# Minibinder variants against a plasmid maintenance system killer

The target is the plasmid maintenance system killer protein from Cyanophyceae.

Target sequence: MRLLFKSKRLEALYTELKGEDKYEAGVVEAFFNVMSRIVAASNEQDLREPKSRRLEKLVGDKKGKYSMRLNKQWRLILTIEEDKQGKYIQVLEISDHYK

Starting binder sequence: SKKKKKAKFLKFLKKFLKNFTKFFLDVVKRRLGNAPEIENAIREDAKKVLETAKEPEQVVQAMVDIHAKGMKKLNEKLAQ

Here is the predicted structure of the unmutated complex.
């Protein structure tokens, strides 16, 4: 699936491996593992397997946002958007505020 | 310093390519079941990139190309 970044920090991390030392041990590796799953996917359903890092829909005031687990504490937060070329992922942040 | 960061990033992207390949093969298997011709082509394309890529940009472009080629073959099989 196509990717866009709303986070300049995460864009620099993904495209240049810049700022990796600002994250706890294992978080950057988990981020790239999740990103490799997103890139390999053709649609959202492909991200529901395997369950250990599955795409999860957020509820309440977070409508339209999704998360993918990085570890017990950290999640990747993203949206799924659509334009004339089809669906794409916007990467928002790495956060410990979502459950 | 910049050369060391680039070499580190290349090594990290090769690990990323291995993970991408694993997940993309899982996508193919979920859609087609066993499709050894498509799966072997994906594995061989990834192996060539791991052996020959010298720049991070080559690995990134190769993942895009492997995905596009694999999806084309997958969609052709599904249309039959």

All structures and binding outcomes here are computed predictions, not measurements.

## 1. Phe20 to Leu

Changing Phe20 to Leu in binder helix 1 scores far below the starting sequence, which remains the parent. The phenylalanine rests against target Val39 and Ala40, whereas the leucine design cannot be placed reliably. Hydrophobic character alone seems insufficient here.

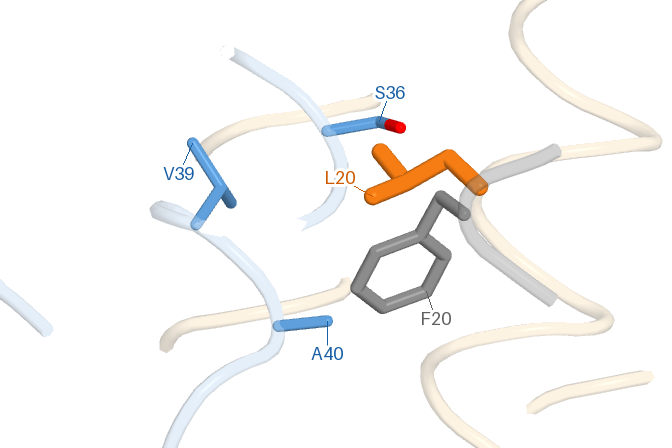
Binder Phe20 to Leu near target Ser36, Val39 and Ala40, with the old side chain gray, the new one orange and target residues blue. Each close-up shows one of several predicted models, with close polar atoms joined by dashes; the text goes by what most predictions agree on, which may be fewer bonds.

## 2. Val27 to Leu

With Val27 to Leu in helix 1, the design scores below the parent sequence. Leucine keeps the contact with target Asp46 and adds Ala41, while binder His67 gains a hydrogen bond to the backbone of target Val39. These added contacts do not explain the drop.

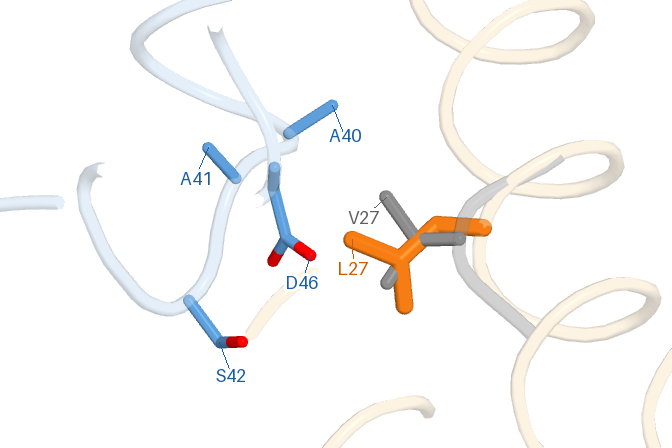
Binder Val27 to Leu beside target Ala41 and Asp46.

## 3. Phe23 to Trp

Phe23 to Trp, also in helix 1, scores far below the parent sequence. Phenylalanine lies against target Asn33, Ser36 and Arg37; tryptophan yields no dependable model of the complex. Its larger ring system may not fit against this target helix.

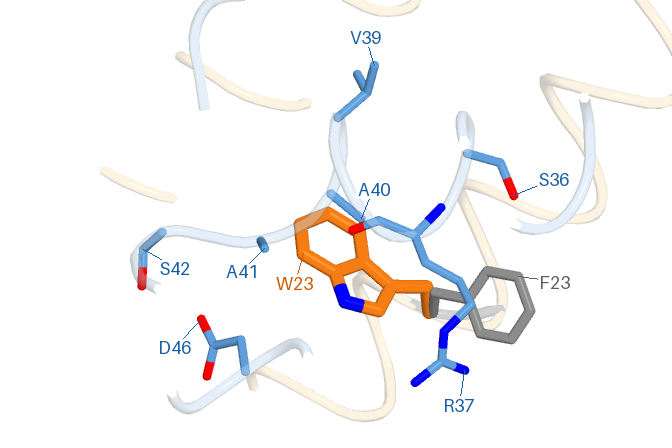
Binder Phe23 to Trp, overlaid on the parent's pose, near target Ser36, Arg37 and Ala40.

## 4. Phe23 to Leu

Changing Phe23 to Leu puts the score far below the parent's. Leucine gives up the ring's contacts and only grazes target Ala40. Other contacts shift too: despite some gains, the salt bridge from binder Lys8 to target Glu20 disappears. Together with design 3, this suggests a need for phenylalanine's particular size and shape.

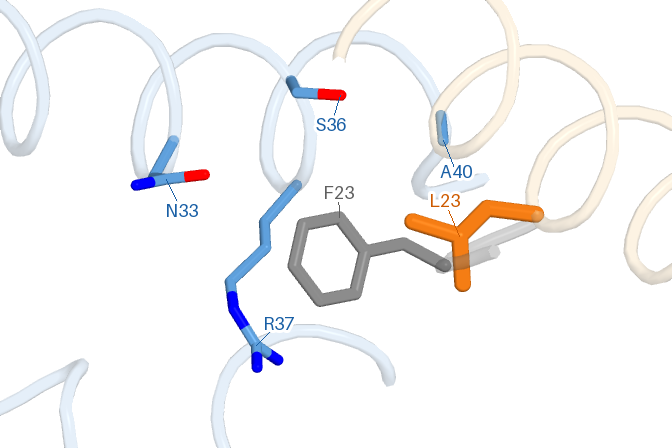
Binder Phe23 to Leu with target Asn33, Ser36, Arg37 and Ala40.

## 5. Phe12 to Asp

The design carrying Phe12 to Asp in helix 1 scores far below the parent sequence. The ring meets target Leu17, Val28 and Phe32, and with aspartate the binder's placement becomes uncertain. Burying a short, charged side chain in this hydrophobic patch is probably costly.

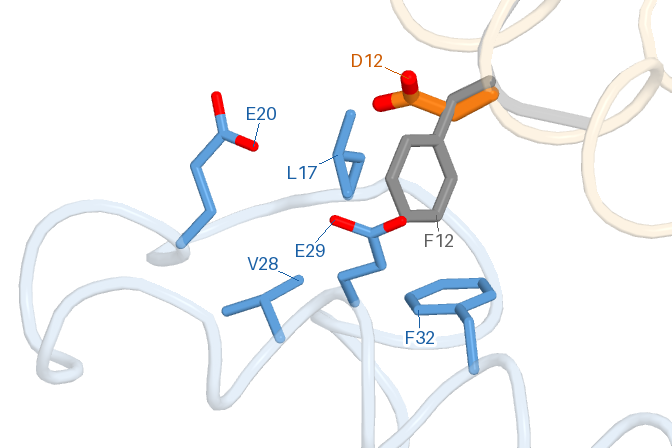
Binder Phe12 to Asp, overlaid on the parent's pose, near target Leu17, Val28 and Phe32.

## 6. Phe9 to Gln

Phe9 to Gln, early in helix 1, scores far below the parent sequence. Phenylalanine covers target Thr15, Glu16 and Leu17, while glutamine merely brushes Glu16. Binder His67 and Met71 in helix 3 also lose contacts, so weaker packing here may unsettle the wider interface.

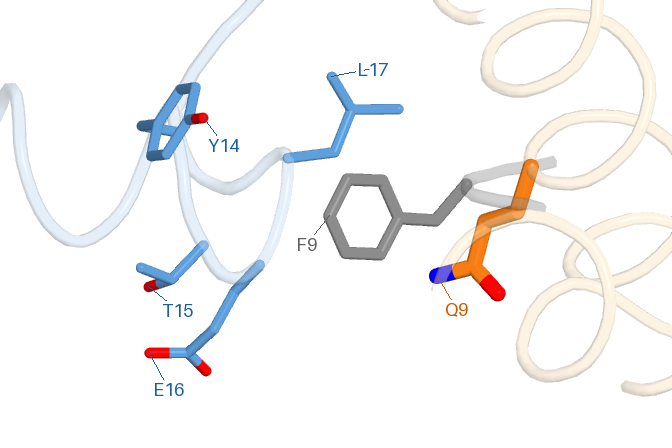
Binder Phe9 to Gln beside target Thr15, Glu16 and Leu17.

## 7. Phe16 to Trp

Changing Phe16 to Trp in the middle of helix 1 scores below the parent sequence. Phenylalanine touches target Tyr14, Phe32, Met35 and Ser36. Tryptophan retains only Phe32 and meets Glu29 and Asn33 instead, suggesting that it is too bulky for the original site.

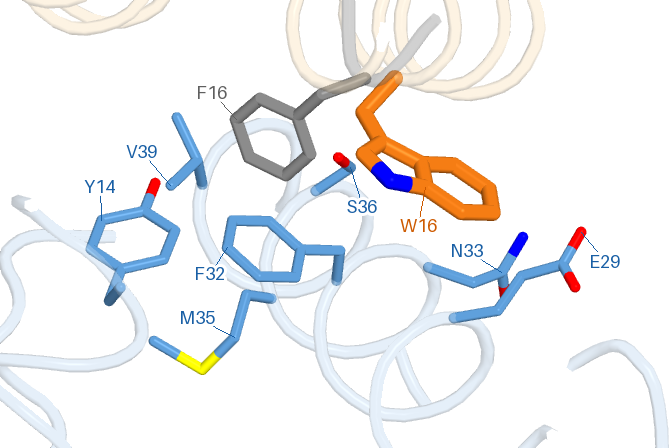
Binder Phe16 to Trp among target Tyr14, Glu29, Phe32, Asn33 and Met35.

## 8. Arg31 to Leu

With Arg31 to Leu, late in helix 1, the score falls far below the parent's. Arginine hydrogen-bonds to target Ser42 and Asn43 and forms a salt bridge with Asp46. Leucine's side chain can do neither, which may be why no convincing bound arrangement emerges.

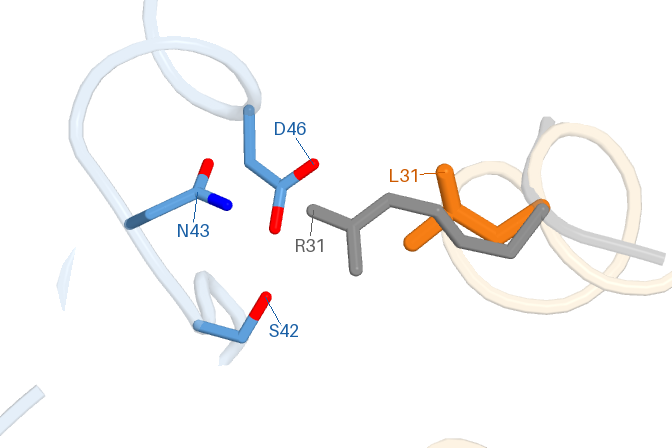
Binder Arg31 to Leu, overlaid on the parent's pose, with target Ser42, Asn43 and Asp46.

## 9. Phe9 to His and Phe12 to Tyr

Together, Phe9 to His and Phe12 to Tyr score above the parent sequence, and both carry forward. Histidine still covers target Thr15, Glu16 and Leu17 and adds a hydrogen bond to the Tyr14 backbone. Tyrosine keeps target Leu17, Val28 and Phe32 and also reaches Glu29. Nearby, binder Lys5 bonds to the backbone of target Leu17, and binder Leu13 meets target Phe32. Polar rings may suit this mixed surface, but neither change can be credited alone.

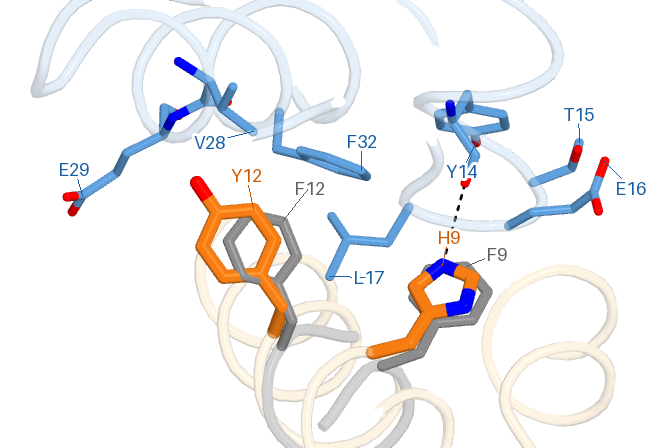
Binder Phe9 to His and Phe12 to Tyr with target Tyr14, Leu17, Glu29 and Phe32.

## 10. Phe20 to Thr and Phe24 to Leu

Pairing Phe20 to Thr with Phe24 to Leu in helix 1 scores far below the parent sequence. Threonine touches target Ser36 instead of Val39 and Ala40, and leucine loses the other ring's contact with Ala40. Uncovering this nonpolar patch is a plausible cause, consistent with design 1, though each change's share is unknown.

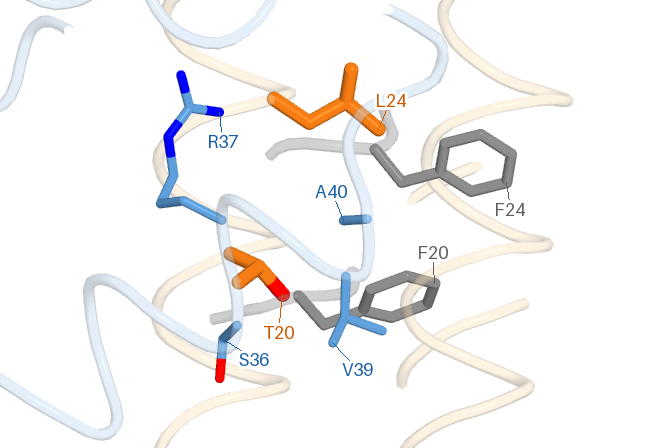
Binder Phe20 to Thr and Phe24 to Leu near target Ser36, Val39 and Ala40.

## 11. Lys5 to Arg

Lys5 to Arg, near the start of helix 1, scores above the parent sequence and is kept. Both side chains lie against target Leu17, but the backbone hydrogen bond moves from Leu17 to Glu16. Binder Tyr12 gains a hydrogen bond to target Glu20 while leaving Val28 and Phe32. Arginine's broad guanidinium group may reach the target backbone more comfortably.

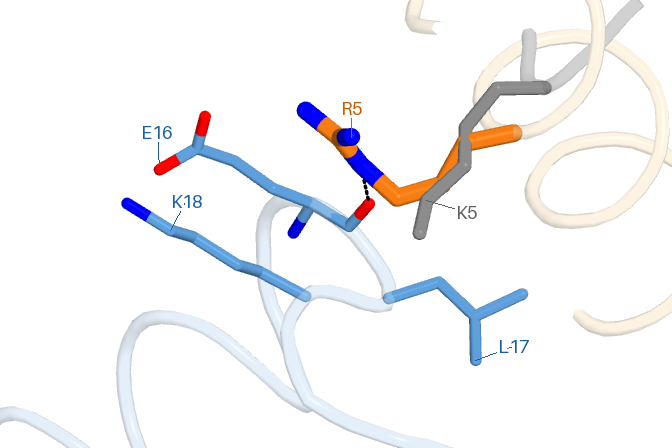
Binder Lys5 to Arg beside target Glu16, Leu17 and Lys18.

## 12. Phe16 to Met

The Phe16 to Met design scores above the parent sequence and replaces it. Methionine holds target Tyr14, Met35 and Ser36 but releases Phe32, while binder Tyr12 regains target Val28 and Phe32. Given tryptophan's lower score here, a slim, flexible side chain probably fits best and may leave room for the neighboring tyrosine.

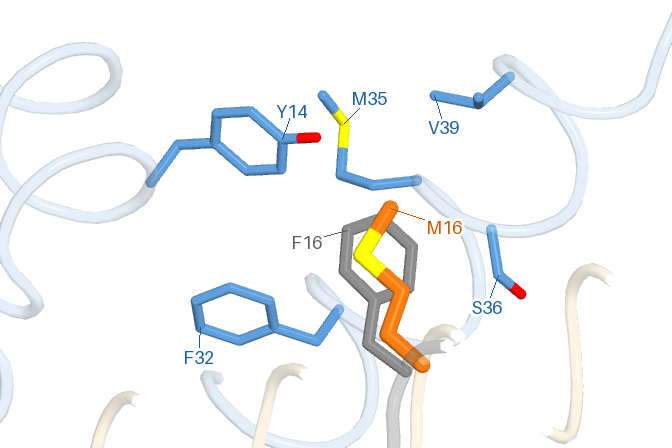
Binder Phe16 to Met among target Tyr14, Phe32, Met35 and Ser36.

## 13. Arg30 to Gly and Met71 to Glu

Combining Arg30 to Gly in helix 1 with Met71 to Glu in helix 3 scores about level with the parent sequence, which stays. Glycine removes a salt bridge to target Asp46. Glutamate replaces methionine's packing against target Ser42 with a hydrogen bond, while binder Arg31 loses its own bond to that serine. The effects may be small or may cancel.

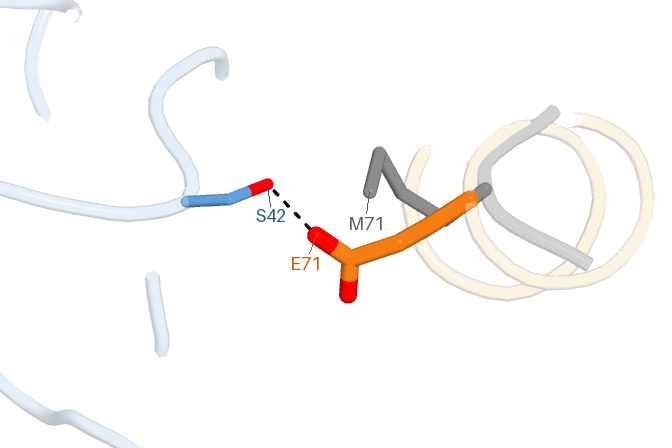
Binder Met71 to Glu beside target Ser42.

## 14. His67 to Ile

His67 to Ile in helix 3 leaves the score essentially unchanged and is not kept. Histidine touches target Ala40 and hydrogen-bonds to the backbone of Ala40 and Ala41; isoleucine leans on Val39 instead. Binder Phe24, Arg31 and Met71 also lose interactions. The new hydrophobic contact may compensate, or the lost ones may matter little.

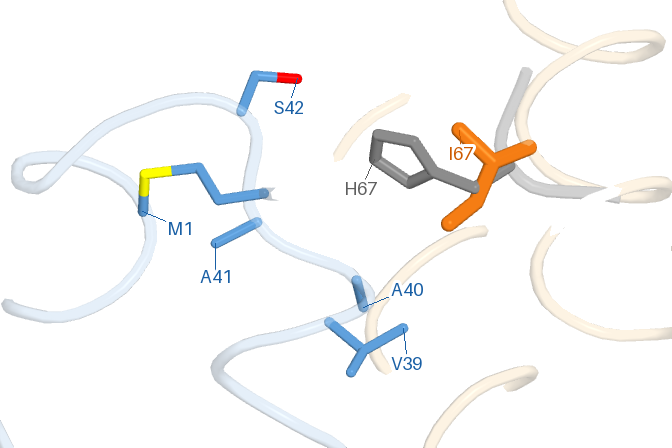
Binder His67 to Ile near target Val39, Ala40 and Ala41.

## 15. Arg5 to Lys and His9 to Leu

With Arg5 to Lys and His9 to Leu, the design scores on a par with the parent sequence, and neither change is retained. Both positions lose their hydrogen bonds to the target backbone but keep their packing partners, and binder Val60 gains contact with target Tyr14. Since arginine scores above lysine in design 11, leucine may be offsetting that reversal, although it is not tested alone.

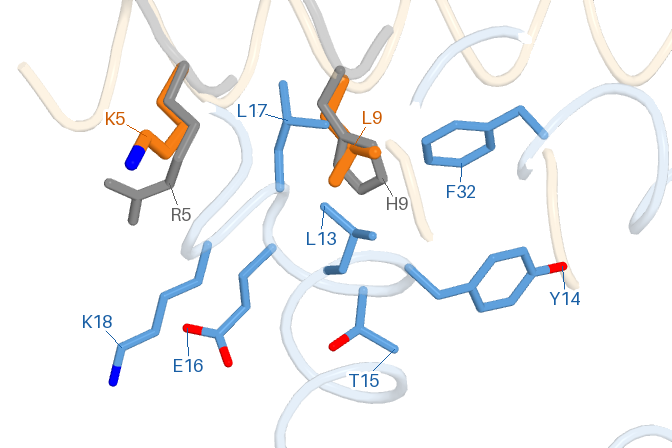
Binder Arg5 to Lys and His9 to Leu with target Tyr14, Glu16, Leu17 and Phe32.

## 16. Arg31 to Lys

Changing Arg31 to Lys scores about the same as the parent sequence, so arginine stays. Lysine preserves the salt bridge to target Asp46 without the hydrogen bond to Ser42. Set against leucine's large drop in design 8, this points to positive charge as the important feature.

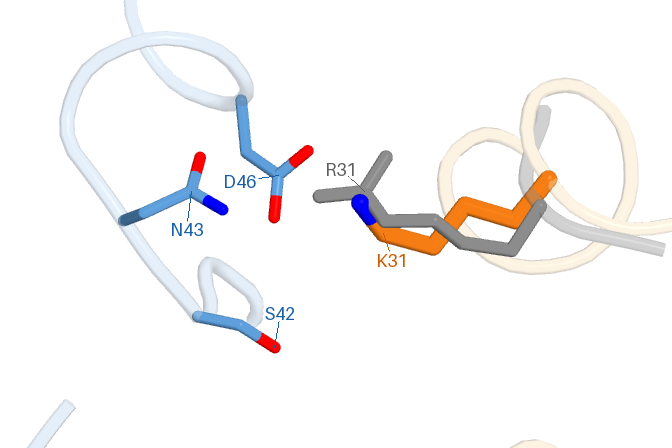
Binder Arg31 to Lys with target Ser42, Asn43 and Asp46.

## 17. Arg30 to Val

Arg30 to Val roughly matches the parent's score and is not carried forward. The salt bridge to target Asp46 disappears, and valine finds no lasting partner. Binder Arg31 still pairs with that aspartate, perhaps making the lost bridge redundant.

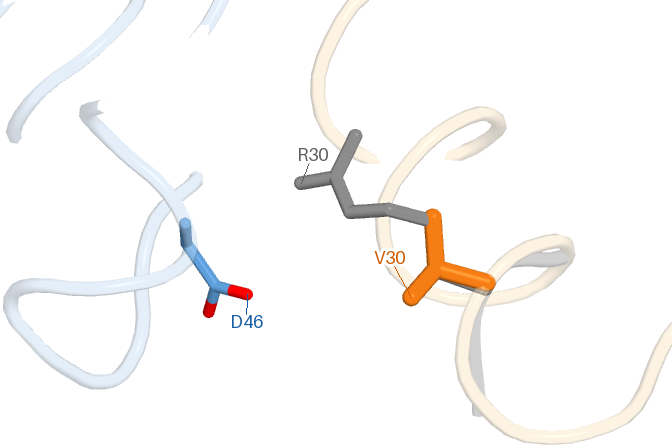
Binder Arg30 to Val near target Asp46.

## 18. Lys15 to Asn

After Lys15 to Asn in helix 1, the score is about even with the parent's, and lysine stays. The shorter, neutral asparagine loses the salt bridge to target Glu29 and makes no consistent contact in its place. That bridge apparently contributes little.

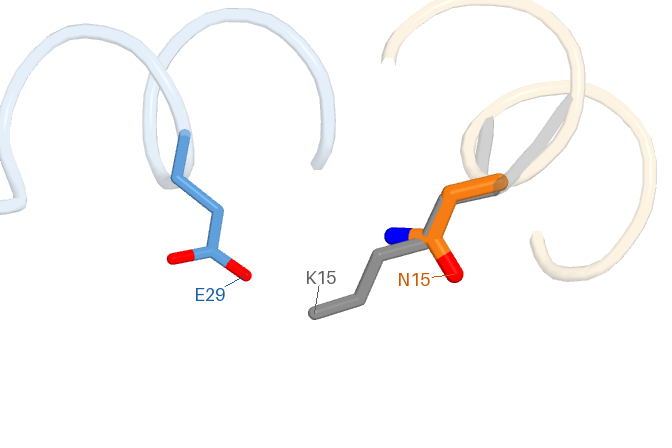
Binder Lys15 to Asn near target Glu29.

## 19. Arg30 to Ala

The Arg30 to Ala design scores about level with the parent sequence and does not replace it. Alanine drops the salt bridge to target Asp46, and binder His9 loses contact with target Phe32. As with glycine and valine, the result suggests that this arginine is dispensable.

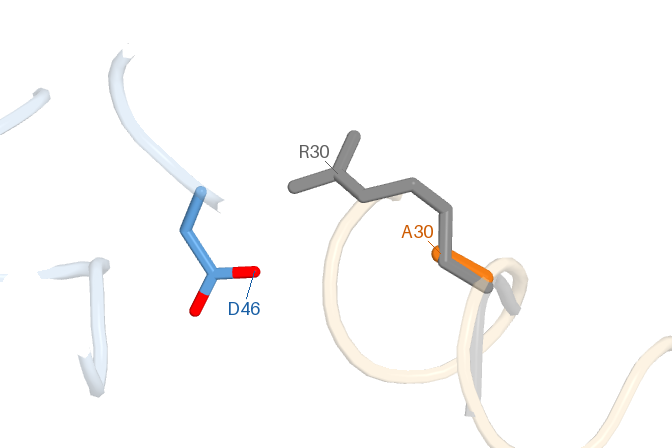
Binder Arg30 to Ala near target Asp46.

## What the predictions favor

Design 12 is the best overall, scoring far above the start with a confidently predicted interface. It carries Lys5 to Arg, Phe9 to His, Phe12 to Tyr and Phe16 to Met.

Final binder sequence: SKKKRKAKHLKYLKKMLKNFTKFFLDVVKRRLGNAPEIENAIREDAKKVLETAKEPEQVVQAMVDIHAKGMKKLNEKLAQ

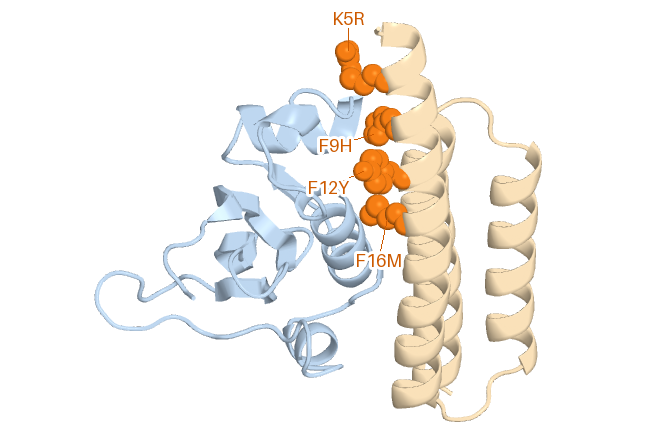
The final complex, with the target pale blue, the binder pale orange and side chains that differ from the start as orange spheres.

Binder helix 1 carries most of the modelled interface. At its center, the predictions favor closely fitted hydrophobic side chains: flexible Met16 against target Tyr14 and Met35, binder Phe20 over target Val39 and Ala40, and binder Phe23 along target Ser36 and Arg37. They disfavor leucine at binder positions 20, 23 and 27, and tryptophan at 16 and 23.

Around target Leu17, they favor arginine at binder position 5, an aromatic ring at 12, and a side chain at 9 that maintains packing, as phenylalanine, histidine and leucine do. Glutamine at 9 and aspartate at 12 are strongly disfavored.

At the other end, they favor arginine or lysine at binder position 31, paired with target Asp46, over nonpolar leucine. By contrast, the salt bridges from binder Lys15 and Arg30 and the hydrogen bonds from binder His67 can each be given up with little change in predicted binding.